The target is a GCN5 family acetyltransferase from Hyphomicrobiales, possibly a single domain of it: MIRHAVFDDRFAVIALLRESHAAAGYGFAFEASRADALFRLHLESPMACVLLLERQGVVAGVLMASVYDHPFGAGLMAKETVWYIAPHARGRGGPAMLDAYEAWAVKLGCTSIGMAALASNDVSKLYQRRGYAAVETHFIKSI

The starting binder is an antibody Fv, made of a heavy and a light variable domain: VH: QITLKESGPTLVKPTQTLTLTCTFSGFSLTTTLVGVSWIRQPPGKALEWLALIFSSDKKQNNPSLKSRLTVTKDTSKNQVVLTMTNMDPVDTATYYCARSVLIPIFDYWGQGTLVTVSS VL: DIQMTQSPSSLSTSVGDRVTITCRASQGIDSFLAWYQQKPGKAPKLLIYEASSLQSGVASRFSGSGSGTDFTFTISSLQPEDVATYFCQQENKNPLTFGQGTKLEIK

A model of the two together, with the target as the first chain:
Amino acid sequence: MIRHAVFDDRFAVIALLRESHAAAGYGFAFEASRADALFRLHLESPMACVLLLERQGVVAGVLMASVYDHPFGAGLMAKETVWYIAPHARGRGGPAMLDAYEAWAVKLGCTSIGMAALASNDVSKLYQRRGYAAVETHFIKSI
Amino acid sequence: QITLKESGPTLVKPTQTLTLTCTFSGFSLTTTLVGVSWIRQPPGKALEWLALIFSSDKKQNNPSLKSRLTVTKDTSKNQVVLTMTNMDPVDTATYYCARSVLIPIFDYWGQGTLVTVSS
Amino acid sequence: DIQMTQSPSSLSTSVGDRVTITCRASQGIDSFLAWYQQKPGKAPKLLIYEASSLQSGVASRFSGSGSGTDFTFTISSLQPEDVATYFCQQENKNPLTFGQGTKLEIK
């Protein structure tokens, strides 16, 4: 089941974000207070969403996204902030979450929608089958 | 009844590799957002968190020990294994395994096993 | 790393007294703090999580408060079975870190 989060989902979301950080291999340490702030920022904004994958009453996936003015064109663009599904809960959950995200963006009047593929979890083929085009590569350097 | 128990060698020589096994019952690492951590306590000193392994098989390690630590699990045996390389006398401690649910607070602990590193 | 500093390092008081132990984090940790009790030769026992939430099965004489960097653990009326070392743990940022402990004794 895909649903919008409520405040009481806070610890489950933080736990999923902690797993996501562990999987991604970031150079910075995970901070629960920053994950909590990110969750509340998305939860409280009418131009953002927090979508949850729930399996048998257990939260097993999270997609956070926001909407902003397109930097080079007319209209609104949606972009995910984070998307993570616990491995044992994957399968049809991934496509179902993307369906909900795309429907949410359409409801807000977005003219374009974006997703990123992490090097550590490359789902580019799923995005391409859904009509996304690969348009950039993101490089990060610690300083 | 939730229980955890540490097992493995109690004496290790410097430079050797330590392998400890945490065997638990009353819960499973197949449940979403359940994890097991390794935590050690040198005699008379503060507890030190070593590593966390999630039900999803993802891991977080203490950065100061990252190159020396490996944590694996065998969900069919209800076991988590800590491997720590290049042991030194400063690694002498009681080693605990502990369970966490959702957030890394440790609601159930093993009894601990003292590991002495000496020549 | 977030350092956790407890005060006092040891405390001796009488049955029935109010006990207060403090924990200070070197950085803000919001409410992401737990308190543990460890009796000699035993594994730690979780008492308080998220700074002030009482763990199931823990006596109501134990309480916690604080947020940010300064946290307080209280035993409202000390009982003989409360002789132990008490320590805090921050759960905000890896590596997870523990206070050095406060040894509580009865006069």
């Amino acid at each position: 089941m895909i649903r919008h989060a409520v405040f009481d989902d806070r610890f489950a979301v933080i736990a999923l974000l902690r797993e996501s950080h562990a999987a991604a291999g970031y150079g910075f340490a995970f901070e629960a207070s920053r994950a909590d702030a990110l969750f509340r920022l998305h939860l409280e904004s009418p131009m953002a969403c927090v979508l949850l994958l729930e399996r048998q009453g257990v939260v097993a996936g999270v997609l956070m996204a926001s909407v902003y003015d397109h930097p080079f064109g007319a209209g609104l663009m949606a972009k995910e902030t984070v998307w993570y599904i616990a491995p044992h809960a994957r399968g049809r959950g991934g496509p179902a979450m993307l369906d909900a995200y795309e429907a949410w963006a359409v409801k807000l009047g977005c003219t374009s929608i974006g997703m990123a593929a992490l090097a550590s979890n490359d789902v580019s083929k799923l995005y391409q089958r859904r009509g996304y085009a690969a348009v950039e590569t993101h490089f990060i350097k610690s300083i | 009844q939730i229980t955890l128990k540490e097992s493995g060698p109690t004496l290790v020589k410097p430079t050797q590799t330590l392998t400890l096994t945490c065997t638990f019952s009353g819960f499973s690492l197949t449940t979403t957002l359940v994890g097991v951590s390794w935590i050690r306590q040198p005699p008379g000193k503060a507890l030190e968190w070593l590593a966390l392994i999630f039900s999803s098989d993802k891991k977080q390690n203490n950065p100061s020990l990252k190159s020396r630590l490996t944590v694996t699990k065998d969900t069919s045996k209800n076991q988590v294994v800590l491997t720590m390389t290049n042991m030194d006398p400063v690694d002498t401690a009681t080693y605990y395994c502990a369970r966490s649910v959702l957030i890394p607070i440790f609601d159930y602990w093993g009894q601990g096993t003292l590991v002495t590193v000496s020549s | 790393d977030i350092q956790m500093t407890q005060s006092p390092s040891s405390l001796s008081t009488s049955v029935g007294d109010r006990v207060t132990i403090t924990c200070r984090a070197s950085q803000g940790i919001d409410s992401f703090l737990a308190w543990y009790q460890q009796k000699p030769g035993k594994a730690p026992k979780l008492l308080i999580y998220e700074a002030s939430s009482l763990q199931s099965g823990v006596a109501s004489r134990f309480s916690g408060s604080g947020s940010g960097t300064d946290f307080t653990f209280t035993i409202s009326s000390l009982q003989p079975e409360d002789v132990a070392t008490y320590f805090c743990q921050q759960e905000n940022k890896n590596p997870l870190t523990f206070g050095q402990g406060t040894k509580l004794e009865i006069k």

The site is mostly helical. It centres on the target helix running from R10 to A23, continues through the loop at A29 to E31 into the helical residues A32, S33 and D36, and is bordered by the strand at V58 to A60 and the region around P87. Binder residues carry the prefix H: or L: for the heavy or light chain, and target residues have no prefix. Numbering is sequential along each chain and follows no antibody scheme.

In the starting design, CDR-H1 lies against A12, A15 and L16 and reaches A60 and H88. CDR-H2 covers R18, E19, A22 and A23, while CDR-H3 rests on F11 and R18. The light chain takes the stretch from A29 to D36 along with I14, and forms salt bridges from L:E50 to R10 and from L:K93 to E31.

All structures and binding effects described here are predicted by computation, and none has been measured in the laboratory. Each round makes one replacement in the baseline, which is the best design up to that point.

Round 1 tries H:I103L in CDR-H3, which is predicted to render the binder more potent at binding the target. Both isoleucine and leucine sit against the ring of F11, so the contact keeps its hydrophobic character. Next door, H:L102 gains a contact with A12, while H:Q60 loses its contact with A22. Leucine branches one carbon farther from the backbone than isoleucine, which may let the loop settle more comfortably on the helix. H:I103L is carried forward into the baseline.

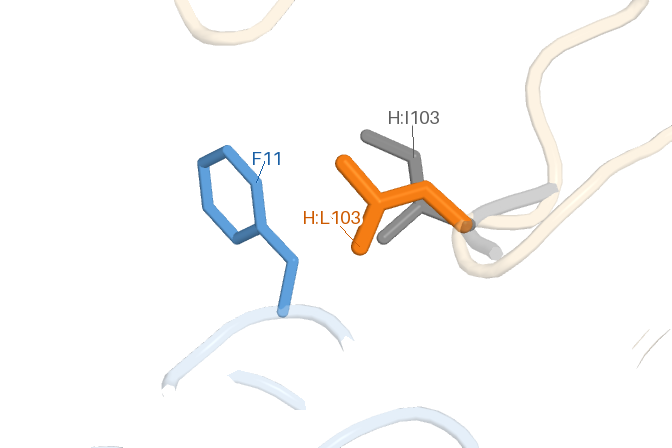
H:I103L beside target F11, with the old side chain in gray, the new one in orange and the target residue in blue. In every panel, a dashed line is a polar contact in that particular model; the description keeps to bonds found in a majority of the models.

Round 2 tries H:S56W in CDR-H2. Relative to the baseline, it makes the modelled interaction with the target far weaker. The serine fits against E19 and P87, whereas the tryptophan variant has no reliable bound structure from which to read new contacts. A likely explanation is that a space suited to a small polar side chain cannot take an indole ring. The baseline keeps H:S56.

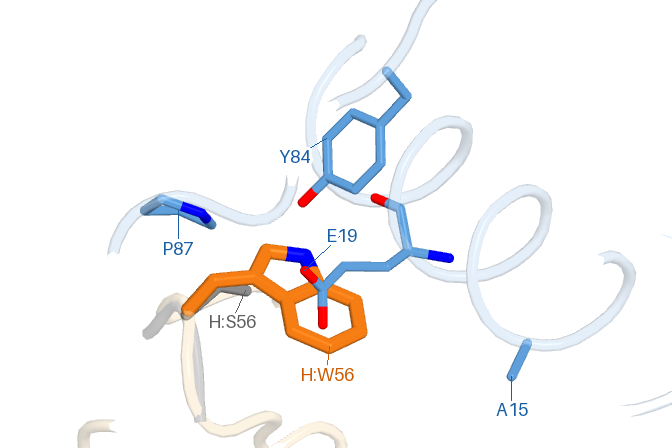
H:S56W laid onto the earlier design's pose, with target A15, E19, Y84 and P87.

In round 3, computed scoring of L:F32M against the target places it far below the baseline. This CDR-L1 phenylalanine lies against I14, A32, S33 and D36, spanning both helical parts of the site. With methionine, the binder cannot be placed on the target with confidence. Methionine is also hydrophobic, so the result suggests that the position depends on the broad, rigid face of a ring, which a thin and flexible chain does not supply. L:F32 stays.

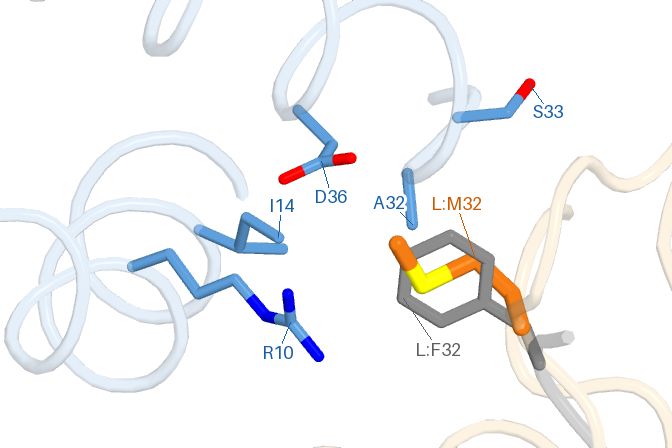
L:F32M among target R10, I14, A32, S33 and D36.

Round 4 brings L:N92F into CDR-L3. For this binder, it is expected to hinder binding severely. The asparagine has a main-chain hydrogen bond with the main chain of A32, and makes further hydrogen bonds to the backbone of A32 and S33 and to the S33 side chain. The phenylalanine variant yields no trustworthy pose. Its ring is bulkier and has neither the donor nor the acceptor of an amide, so loss of that polar network is a plausible cause. The replacement is dropped.

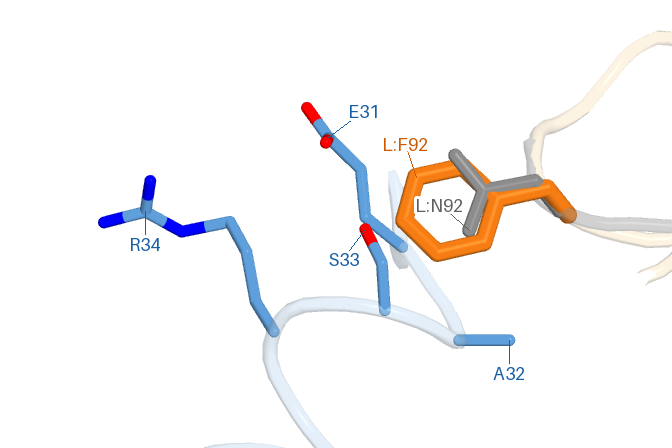
L:N92F laid onto the earlier design's pose, with target E31, A32, S33 and R34.

Round 5 tries H:L33F in CDR-H1, and under it predicted affinity for the target goes down. Leucine rests on A15 and L16 of the central helix, and phenylalanine touches the same residues. Its neighbour H:T32, however, trades a contact with A60 for one with V58. The larger ring finds no new partner, and it may fit this small aliphatic patch less well while nudging the loop aside. H:L33 remains in the baseline.

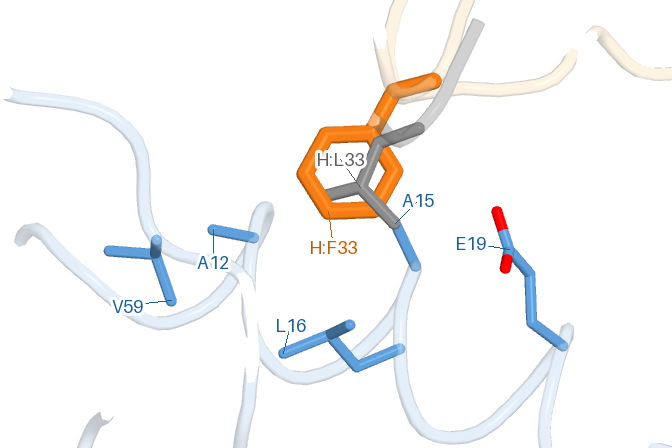
H:L33F with target A12, A15, L16, E19 and V59.

Introduced into this binder in round 6, H:T30Y is predicted to be a neutral change for binding. The threonine, also in CDR-H1, only grazes H88, and the much larger tyrosine does no more. The position appears to lie at the rim of the interface, where extra bulk neither collides with the target nor finds a surface to cover. The baseline is unchanged.

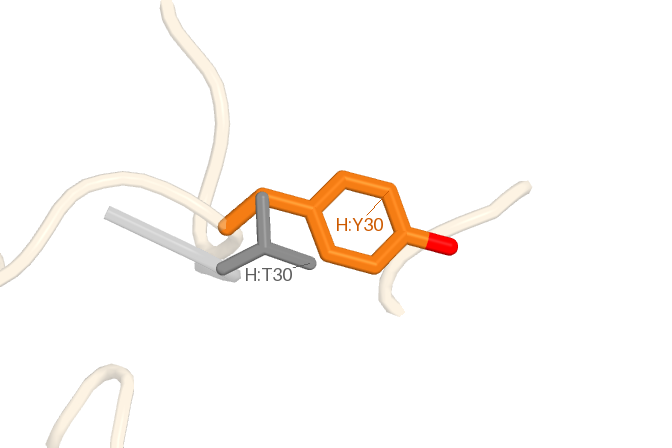
H:T30Y, with no target residue close enough to be drawn.

Round 7 tries H:T30N, which in the model renders the binder neither more nor less potent at binding the target. Like threonine, asparagine makes only glancing contact with H88. A small amide and a large aromatic give the same result here, which supports the view that this side chain contributes little to the interface. H:T30 is retained.

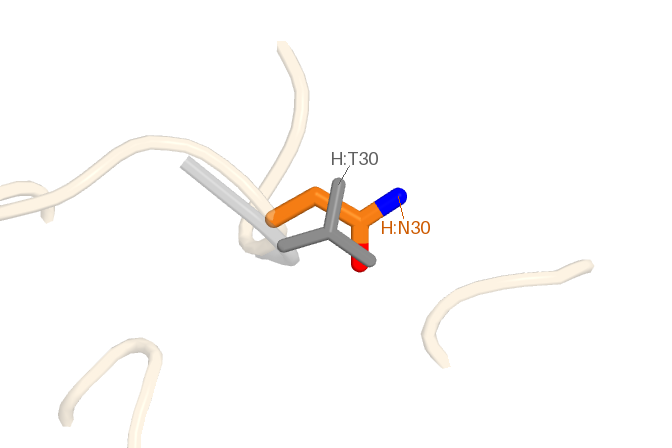
H:T30N, with no target residue within drawing range.

Round 8 tries L:N92L. Relative to the baseline, it makes the predicted interaction much weaker. Leucine is close to asparagine in size and branches at the same carbon, but its side chain cannot hydrogen bond to A32 or S33, and the variant has no dependable bound pose. This suggests that bulk alone does not explain the phenylalanine result, and that the polar end of asparagine matters. The baseline keeps L:N92.

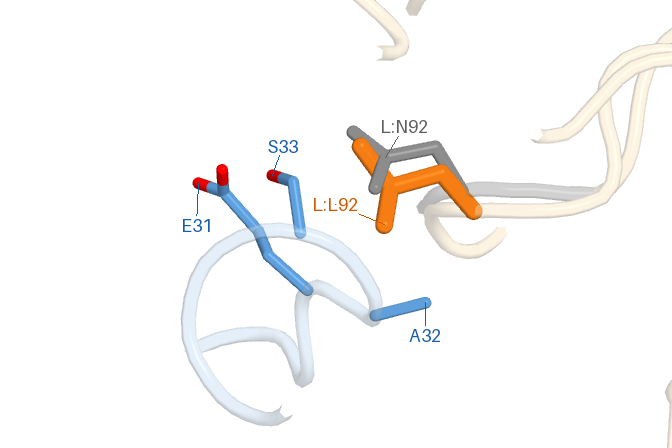
L:N92L laid onto the earlier design's pose, with target E31, A32 and S33.

In round 9, scoring of L:N92S places its predicted binding far below the baseline. Where asparagine is hydrogen bonded to A32 and S33, the serine variant gives no convincing arrangement on the target. Serine is polar and small enough to avoid crowding, but its hydroxyl sits closer to the backbone than an amide does. The position therefore seems to need a particular reach and geometry as well as polarity. The replacement is not kept.

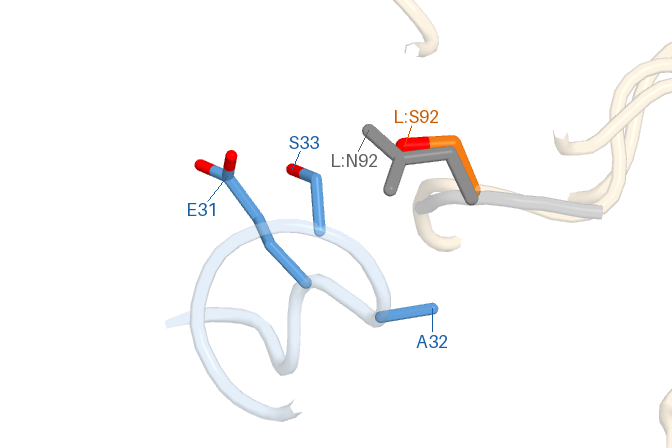
L:N92S superimposed on the earlier design's pose, beside target E31, A32 and S33.

Round 10 tries L:N92V, which is computed to hinder binding greatly for this binder. Again the complex is too uncertain to show what becomes of the bonds to A32 and S33. Valine is nonpolar and branches right next to the backbone, which could also strain the loop. The simplest reading across phenylalanine, leucine, serine and valine is that none can stand in for the asparagine amide. L:N92 stays.

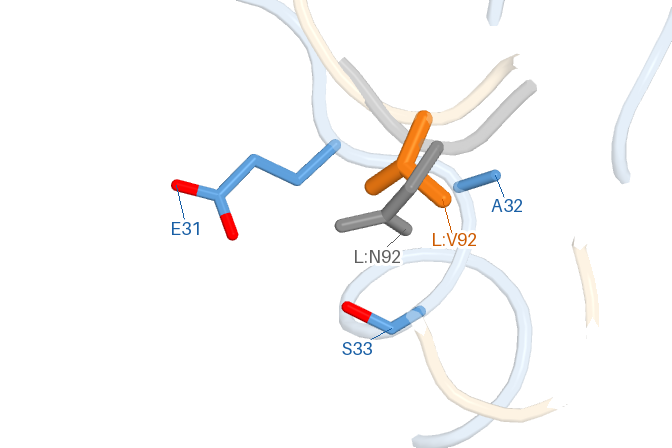
L:N92V placed on the earlier design's pose, near target E31, A32 and S33.

Under H:L33I, the replacement in round 11, expected affinity for the target goes down. Leucine contacts both A15 and L16, while isoleucine keeps A15 alone. Elsewhere H:Q60 regains A22 and L:N94 forms a hydrogen bond to R18, but the variant still ranks lower. Taken with the phenylalanine result, this suggests that the patch selects for the shape of leucine over other hydrophobic side chains, even its own isomer. The baseline keeps H:L33.

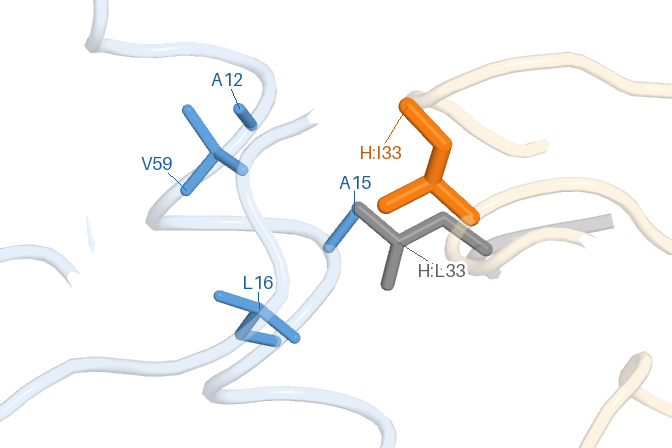
H:L33I with target A12, A15, L16 and V59.

Round 12 introduces H:Q60E into CDR-H2, where it is a predicted improvement for binding. In the baseline, glutamine only brushes R18, H21 and A22. Glutamate lies against R18 and forms a salt bridge with it, and L:N94 also gains a hydrogen bond to that arginine. Glutamine and glutamate are nearly the same size and shape, so the gain most likely comes from setting a negative charge beside the positive guanidinium group. H:Q60E joins H:I103L in the baseline.

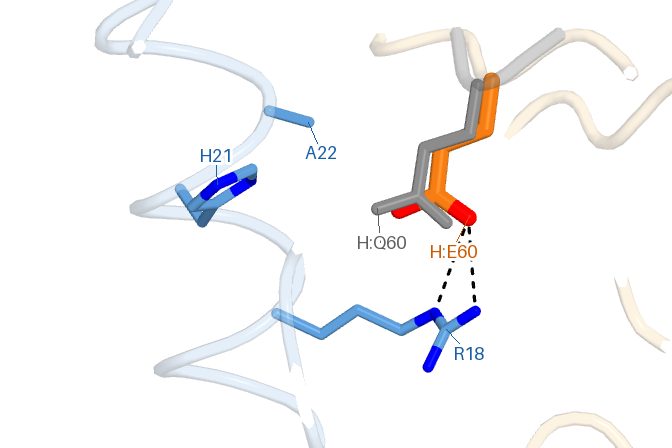
H:Q60E with target R18, H21 and A22.

Round 13 tries L:D30S in CDR-L1, which leaves the binder's predicted potency about where it is. Aspartate sits against S33, and the shorter serine scarcely reaches it. Giving up that contact and the negative charge has no clear net effect, so either both matter little or their effects offset each other. The baseline retains L:D30.

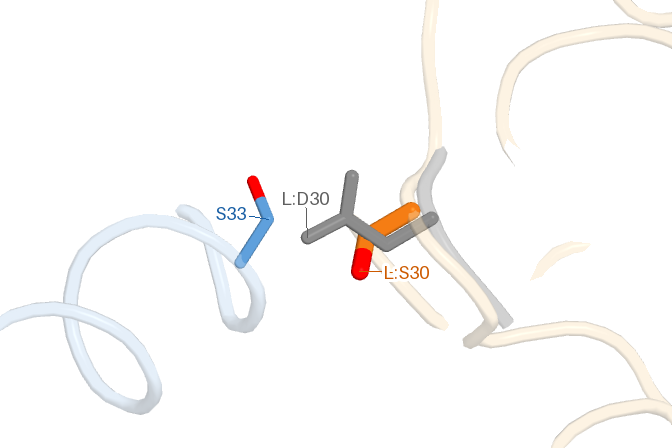
L:D30S beside target S33.

Round 14 tries L:E91D in CDR-L3. Relative to the baseline, it makes the computed interaction with the target stronger. Glutamate at this point has only marginal contact with R18 and A32, and the same is true of aspartate, so the contacts do not explain the gain. The replacement keeps the charge and removes one methylene group. A shorter acid may be easier to accommodate within the binder, although that is conjecture. L:E91D is carried forward.

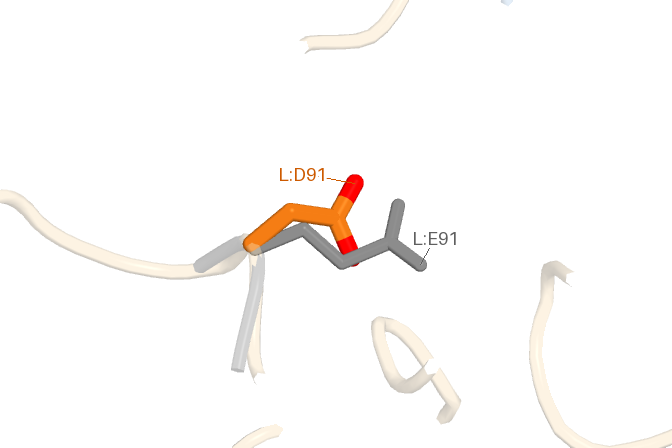
L:E91D, with no target residue near enough to be drawn.

In round 15, computed scoring of H:T32A against the target places it level with the baseline. This CDR-H1 threonine leans on A60 in the target strand, while alanine only skims V58, A60 and A86. Trimming away the hydroxyl and a methyl group carries no evident cost, which implies that the contact with the strand is a minor one. H:T32 stays in place.

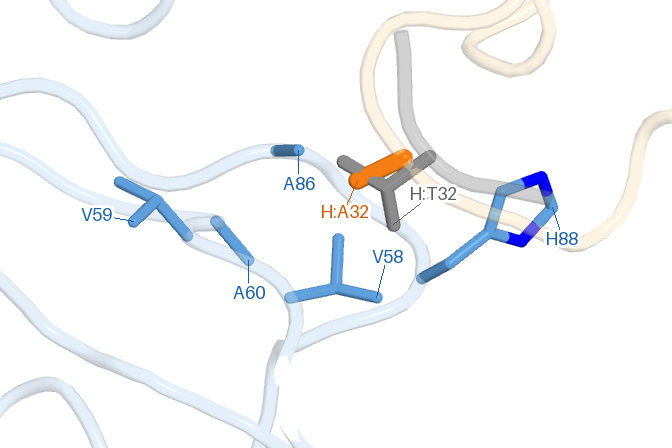
H:T32A with target V58, V59, A60, A86 and H88.

Round 16 tries L:D30H, and for this binder it is predicted to hinder binding severely. Aspartate contacts S33, whereas histidine holds no consistent contact with the target. The binder also shifts its pose, and across the interface H:L33 loses E19 and H:E60 loses its packing against R18. Because serine is tolerated here, loss of the negative charge is unlikely to be the whole cause. More probably the larger imidazole ring does not fit the original arrangement. The replacement is dropped.

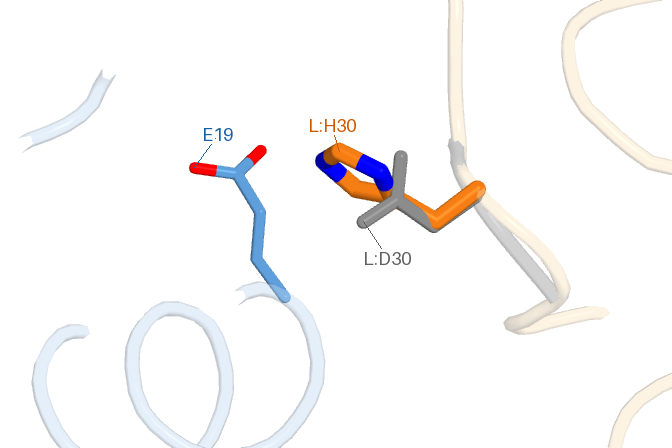
L:D30H with the old binder laid onto the new pose and target E19 drawn.

The best design overall carries H:I103L, H:Q60E and L:E91D. Its predicted binding ranks far above that of the starting design, and its interface is modelled with confidence.

Its sequence is: VH: QITLKESGPTLVKPTQTLTLTCTFSGFSLTTTLVGVSWIRQPPGKALEWLALIFSSDKKENNPSLKSRLTVTKDTSKNQVVLTMTNMDPVDTATYYCARSVLLPIFDYWGQGTLVTVSS VL: DIQMTQSPSSLSTSVGDRVTITCRASQGIDSFLAWYQQKPGKAPKLLIYEASSLQSGVASRFSGSGSGTDFTFTISSLQPEDVATYFCQQDNKNPLTFGQGTKLEIK

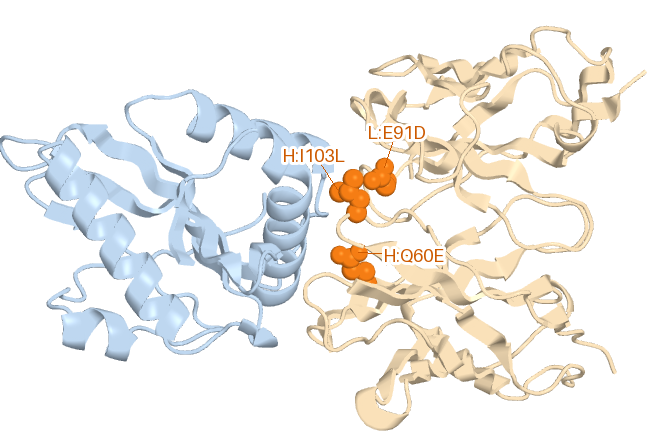
The whole final complex, with the target in pale blue, the binder in pale orange and the side chains that differ from the start as orange spheres.

The predictions favor a binder that covers the nonpolar face of the central helix with well-shaped aliphatic side chains. Leucine is preferred to isoleucine at H:103, where it meets F11 and I14 in the final design, and to both isoleucine and phenylalanine at H:33, over A15 and L16. H:L102 and the framework residue L:Y49 add to the cover around F11, though neither is varied in these rounds. Near R18 the predictions favor acids: glutamate at H:60 for its salt bridge, and aspartate over glutamate at L:91 for reasons the contacts leave open. The salt bridges from L:E50 to R10 and from L:K93 to E31 persist in the final design, also untested.

Around A32 and S33, the predictions call for the asparagine amide at L:92 and the phenylalanine ring at L:32, and beside E19 and P87 they favor the small serine at H:56. The changes to avoid are nonpolar or shorter side chains at L:92, methionine at L:32, and large rings such as tryptophan at H:56 or histidine at L:30. There is latitude at the rim, where tyrosine or asparagine at H:30, alanine at H:32 and serine at L:30 each leave predicted binding about the same.